A phenylalanine on a loop of PurS, a subunit of phosphoribosylformylglycinamidine synthase, marks one end of a hydrophobic patch beside an exposed β-strand. A 63-residue minibinder is modelled against this site. All structures and outcomes here are computed, not measured: each change is judged by scoring the interface of a predicted complex.

Target: MYKAKLHIKFKEGVLDPQGNAVKNALKNLGFVNVNSVRIGKLVEIELDCDNVDQAKEELKSMCDKLLANPVTESYEIVSLEEIK

Starting binder: SLMMLLKALKKIAKFFPDDIIEVDYTDDNGIPIFIEVRSRGDEIRVFVSIDGGPPQDVTDEVQ

This is the structural model for those sequences.
């Protein structure tokens, strides 16, 4: 069994309204050296797979089909660990 | 200062449960600093990467 952690966030060049709002709030508090702020989702999934390569392929399929909007979002598998 | 920014981000993270906040910041010496704030339920973790170095969990140092 595997435990996966995924980051899902807006693609480069796509507006991140929550990130922009936080950046503006920080600027108003005096943090003018903040160059960018990005807000993403953390998704944790447990998978019953035989090996890490199968787990990666299933995660890719889930992200491509459901978890990320392929037009506006990207995903990253941040960790993938075997658990008992 | 970096510590003041980390304190502000930790407070802001309370409004973003189950989210990741990624911040690119340049300190007063021009050093690039990448900050990642991870929220999961009530737990907030703060990671800092200085000048492309390995991320360090500094949560306990931010009040």

That phenylalanine is target F31. The binder's helix covers it along with target V22 and L26, while the binder's first strand pairs with the target backbone from N33 to L42.

### Round 1: D27R

Binder D27, on the first strand, only grazes target N33. With arginine there, predicted affinity is about the same, and the starting design remains the current lead. R27 is equally peripheral, though binder D28 gains a hydrogen bond to N33.

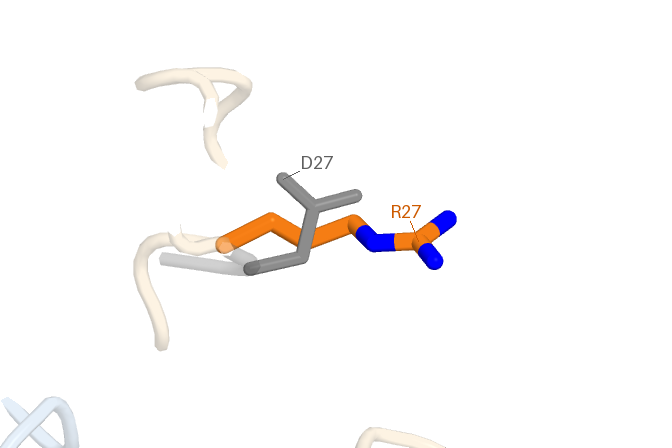
D27R, with the old side chain gray and the new one orange; target residues, blue in close-ups, are too distant to appear here. Throughout, dashed lines are the polar contacts of just the one model drawn; the description keeps to bonds found in a majority of the models.

### Round 2: R38E

Binder R38, on the second strand, has no lasting contact with the target. Glutamate increases predicted affinity, and this design becomes the current lead. E38 forms a salt bridge with target K5 and a hydrogen bond with target H7. Reversing the charge probably suits this lysine-bearing face of the sheet.

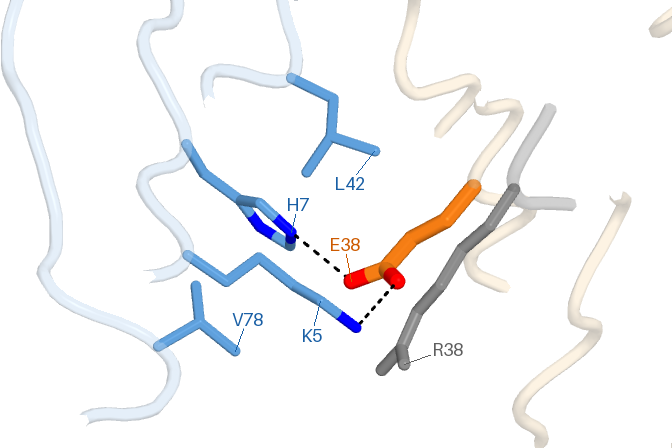
R38E with target K5, H7, L42 and V78.

### Round 3: S39V

Binder S39, next along that strand, brushes target L42. The calculation is indifferent to valine, so serine stays. V39 hardly reaches L42 either, suggesting that its hydrophobic surface adds little to the interface.

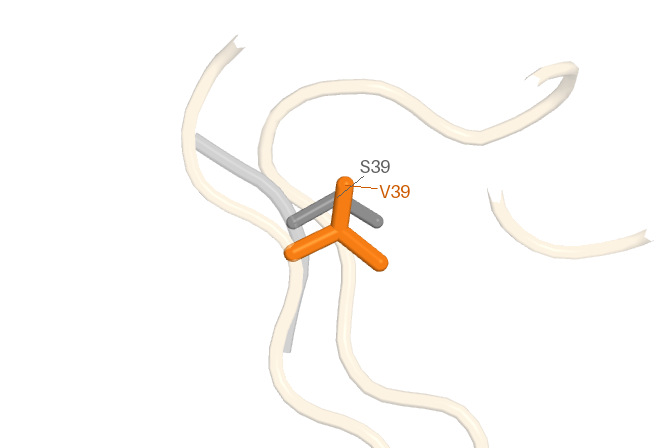
S39V, with no target residue near enough to draw.

### Round 4: Y25Q

Binder Y25, on the first strand, rests against target N33. Glutamine is about equal by the score and is not kept. Q25 preserves the contact, which apparently needs no aromatic ring.

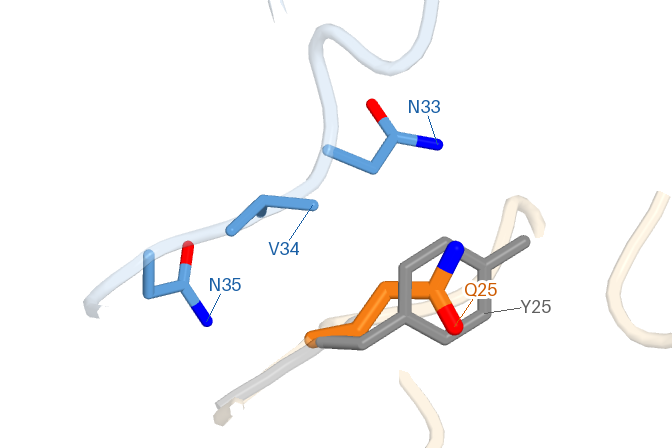
Y25Q with target N33, V34 and N35.

### Round 5: D18Q, E22W and R40Y

On the binder's first strand, D18 and E22 make backbone hydrogen bonds to target L42 and R38. E22 also forms a salt bridge with target K9, as binder loop residue R40 does with target E44. Together, the changes leave predicted affinity about level, and the current lead stands.

The backbone bonds survive, but the salt bridges go. W22 spreads over target H7, K9, R38 and G40, while Y40 lies against target L42 and E44 and hydrogen-bonds to K5. New packing may offset the lost charge pairs.

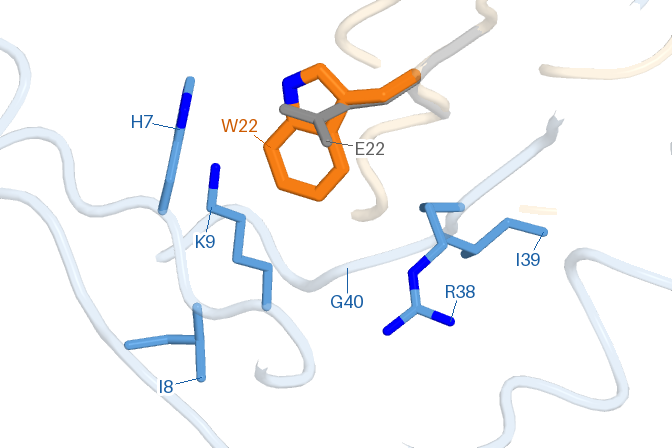
E22W with target H7, K9, R38 and G40.

### Round 6: M4E, D18N and D19H

M4, in the binder's helix, touches target F31. On the first strand, D18 pairs with target L42, and D19 touches target I39 and forms a salt bridge with K41. The combination is superior by the score and becomes the current lead.

E4 and N18 retain the old contacts, while H19 gives up the salt bridge and lies against target I39 and G40. The contacts do not clearly explain the gain, and no single change can be credited.

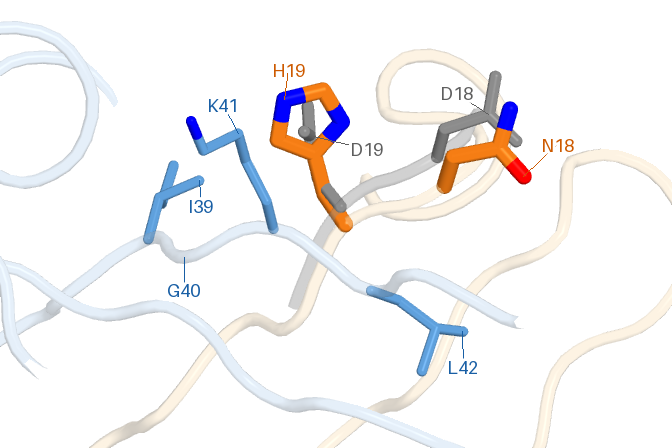
D19H and D18N with target I39, G40, K41 and L42.

### Round 7: V23Q

Binder V23, midway along the first strand, nestles against target V34 and V37. With glutamine, the design is far less likely to bind, by the model, and valine stays. No reliable arrangement of the complex emerges, so new contacts cannot be read. A longer, polar side chain probably fits poorly against these valines, where its amide would lack partners.

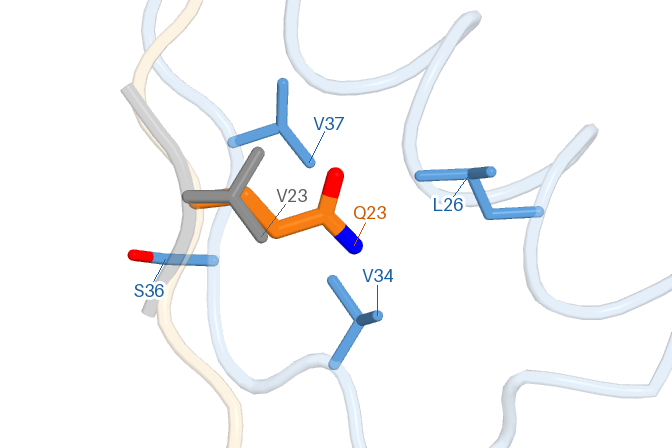
V23Q laid onto the earlier design's pose, with target L26, V34, S36 and V37.

### Round 8: S1F

S1, at the binder's N-terminus, makes glancing contact with target F31. Phenylalanine is disfavored by the calculation and is dropped. The new ring also only skims F31, and binder R40 now lies near the like charge of target K3 instead of K5. Neither observation clearly explains the loss.

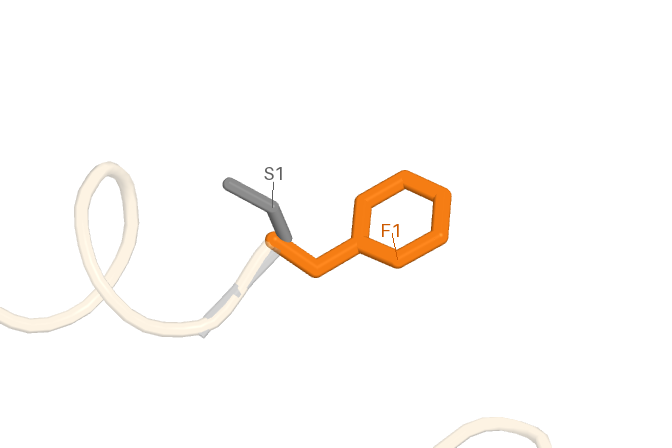
S1F, with no target residue within drawing range.

### Round 9: I21Y

Binder I21, on the first strand, leans on target I39. Predicted affinity decreases with tyrosine, so isoleucine stays. Y21 still meets I39, but binder I12 loses target V22 and L26, and binder F16 also loses V22. The bulky ring may wedge the binder's helix away from the target's.

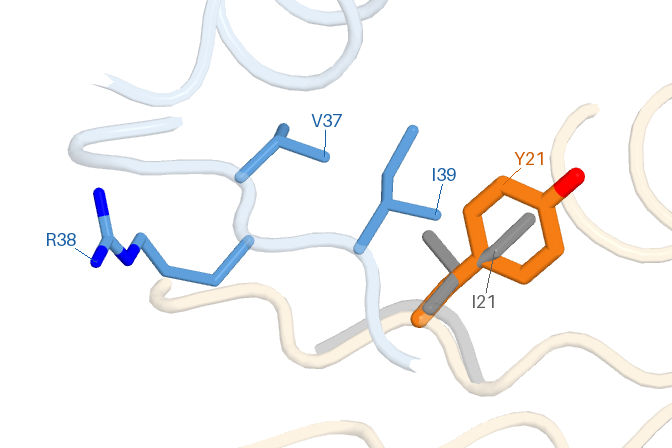
I21Y with target V37, R38 and I39.

### Round 10: E22D

Binder E22 lies along target K9, forms a salt bridge with it and pairs with the backbone of target R38. Aspartate is favored by the calculation and joins the current lead. D22 keeps the salt bridge and backbone bond without the packing, and binder E38 now also rests against target H7. The shorter acid may hold the charge pair at less cost in flexibility.

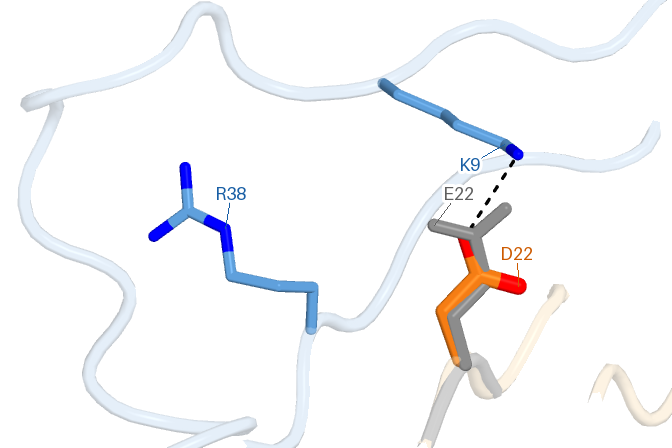
E22D with target K9 and R38.

### Round 11: L5I, I20Q and S39D

L5, in the binder's helix, contacts target L26, F31 and V34. Binder I20, on the first strand, spans target H7, K9 and G40 through L42, while binder S39 just reaches L42. Predicted affinity decreases sharply, and the set is discarded.

I5 retains only F31, Q20 loses target K41, and binder E38 loses its salt bridge to target K5. Poorer helix packing, a polar residue at position 20 or the extra acid beside E38 could each contribute.

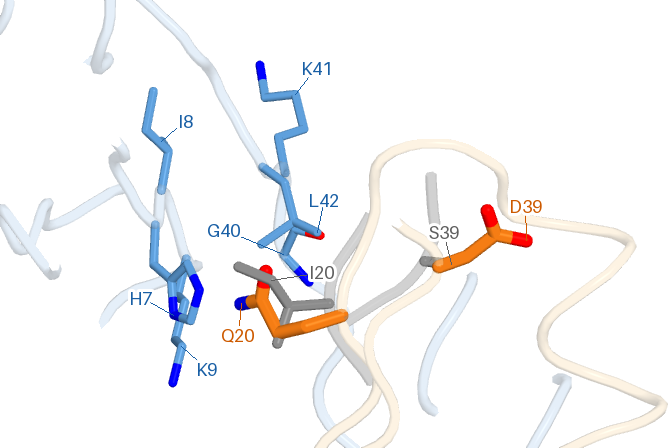
I20Q and S39D with target H7, K9, G40, K41 and L42.

### Round 12: E4Q, L5F and V23A

Binder E4 sits against target F31, binder L5 against L26, F31 and V34, and binder V23 against V34 and V37. The variant is about as likely to bind, by the model, and the current lead stands.

Q4 and F5 preserve their positions' contacts, while A23 scarcely reaches the target. Position 23 seems to tolerate shrinking better than a longer polar group, although the larger F5 may be compensating.

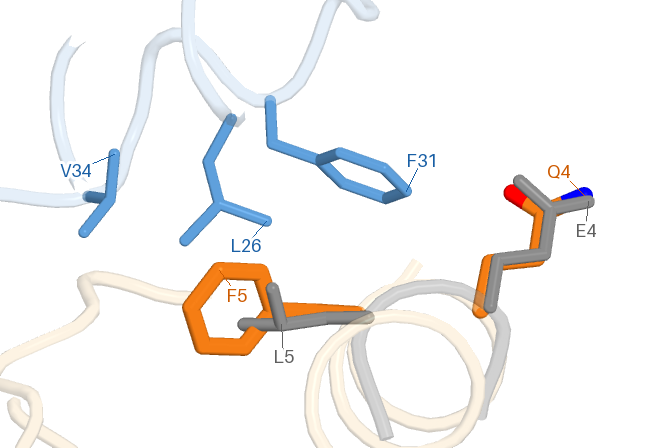
L5F and E4Q with target L26, F31 and V34.

### Round 13: F16G, Y25R and R40Y

In the binder's loops, F16 covers target V22 and I39, and R40 pairs with the charge of target E44. Binder Y25 touches target N33. The result is far inferior by the score and is not kept.

G16 makes no stable contact, and binder I12 loses target L26. R25 still meets N33, and Y40 trades the salt bridge for contact with target L42. Removing the F16 ring is a plausible cause, since it strips hydrophobic cover and may loosen the loop, but that change is not isolated.

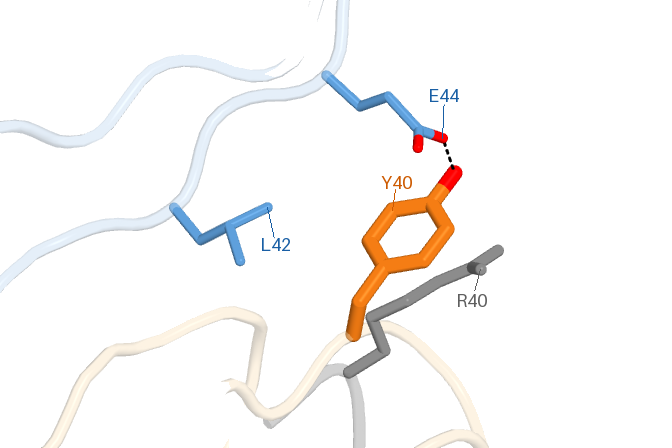
R40Y with target L42 and E44.

### Round 14: I20V

Binder I20 reaches target H7, K9, G40, K41 and L42. Shortening it to valine leaves predicted affinity essentially unchanged, and isoleucine stays. V20 loses K41 and L42 but keeps the backbone bond to G40, while binder E36 gains packing against target H7, perhaps making up the difference.

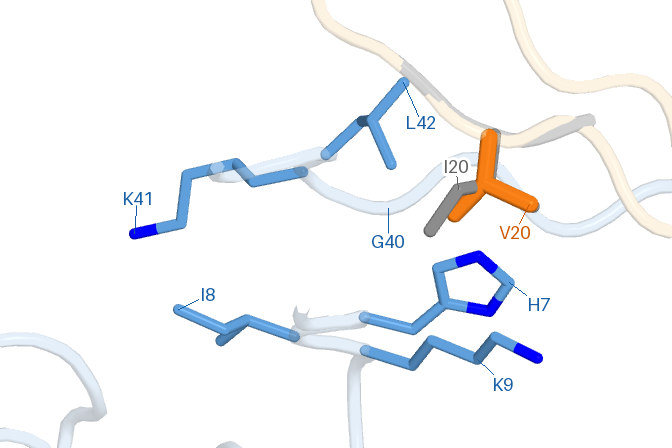
I20V with target H7, K9, G40, K41 and L42.

### Round 15: D22V

Binder D22 holds the salt bridge to target K9 and a backbone bond to target R38. Valine is inferior by the score, so aspartate remains. The backbone bond persists, but the salt bridge disappears, as does a hydrogen bond from binder D24 to target S36. The lost charge probably matters. Tryptophan also lacks it in round 5, but brings broad packing and accompanying changes.

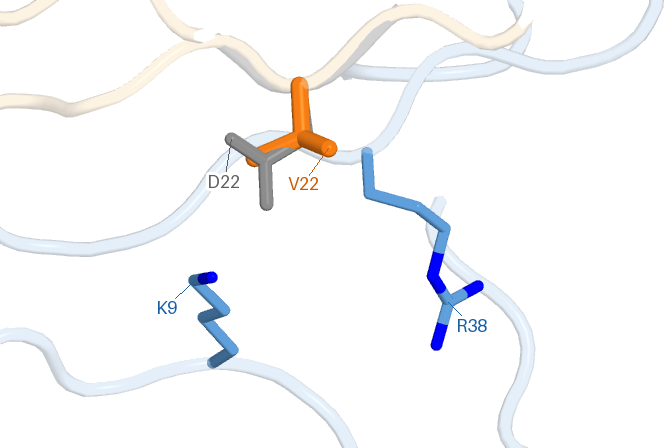
D22V with target K9 and R38.

### Round 16: F16Y

Binder F16 lies across target V22 and I39. The calculation shows no real preference for tyrosine, and phenylalanine stays. Y16 keeps V22 but loses I39, so an aromatic ring against the target's helix may be enough.

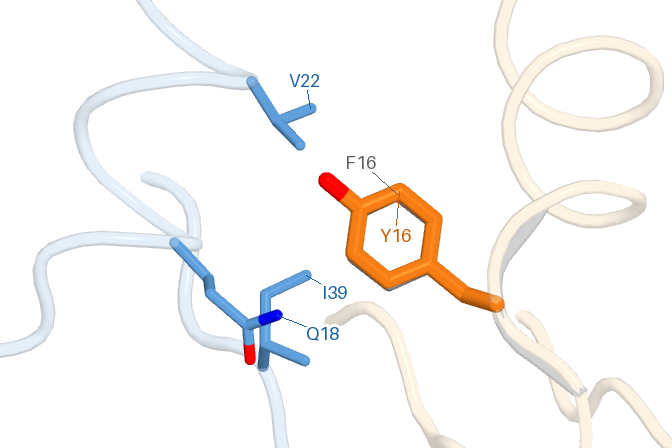
F16Y with target Q18, V22 and I39.

### Round 17: I20L

Binder I20 covers the target's sheet from H7 and K9 across to L42. Leucine is comparable by the score, and the current lead holds. L20 reproduces all of isoleucine's contacts, suggesting that the branching of this aliphatic side chain matters little.

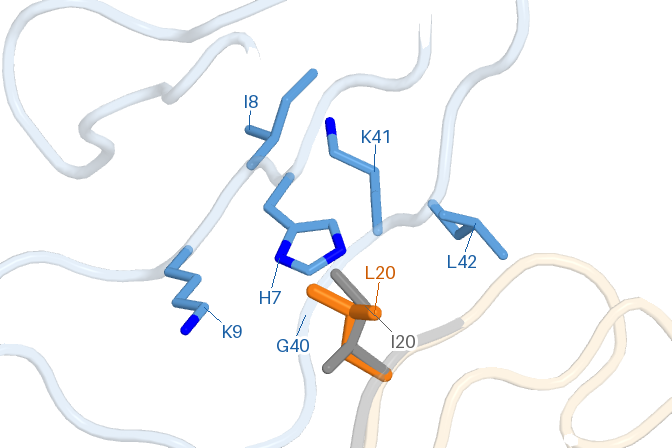
I20L with target H7, K9, G40, K41 and L42.

### What this target wants

The best design comes from round 10 and carries M4E, D18N, D19H, E22D and R38E. Its interface is confidently modelled, and its predicted affinity is far above the starting design's.

Final binder: SLMELLKALKKIAKFFPNHIIDVDYTDDNGIPIFIEVESRGDEIRVFVSIDGGPPQDVTDEVQ

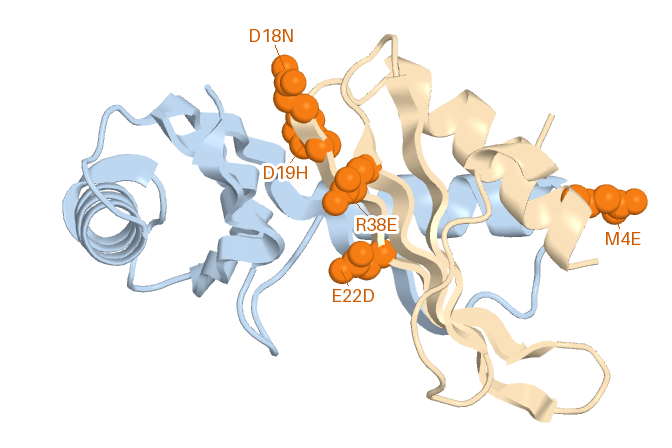
The final complex, with the target pale blue, the binder pale orange and side chains that differ from the start as orange spheres.

The predictions favor a binder whose residues 18 to 26 pair with the target's exposed strand, with different chemistry on either side. Toward target V22, L26, F31, V34, V37 and I39, they favor hydrophobic cover. This comes from binder L5, A8, L9 and I12, an aromatic ring at 16, and compact nonpolar side chains at 21 and 23.

Toward target K5, H7 and K9, they favor acids: aspartate at binder position 22 and glutamate at 38, joined by the unchanged E36. Nearby, position 20 accepts isoleucine, leucine or valine, and binder R40 pairs with target E44.

The calculations argue against glutamine at binder position 23, tyrosine at 21, valine at 22 and phenylalanine at 1. Less specifically, they also disfavor combinations that thin the hydrophobic contacts at 5 or 16.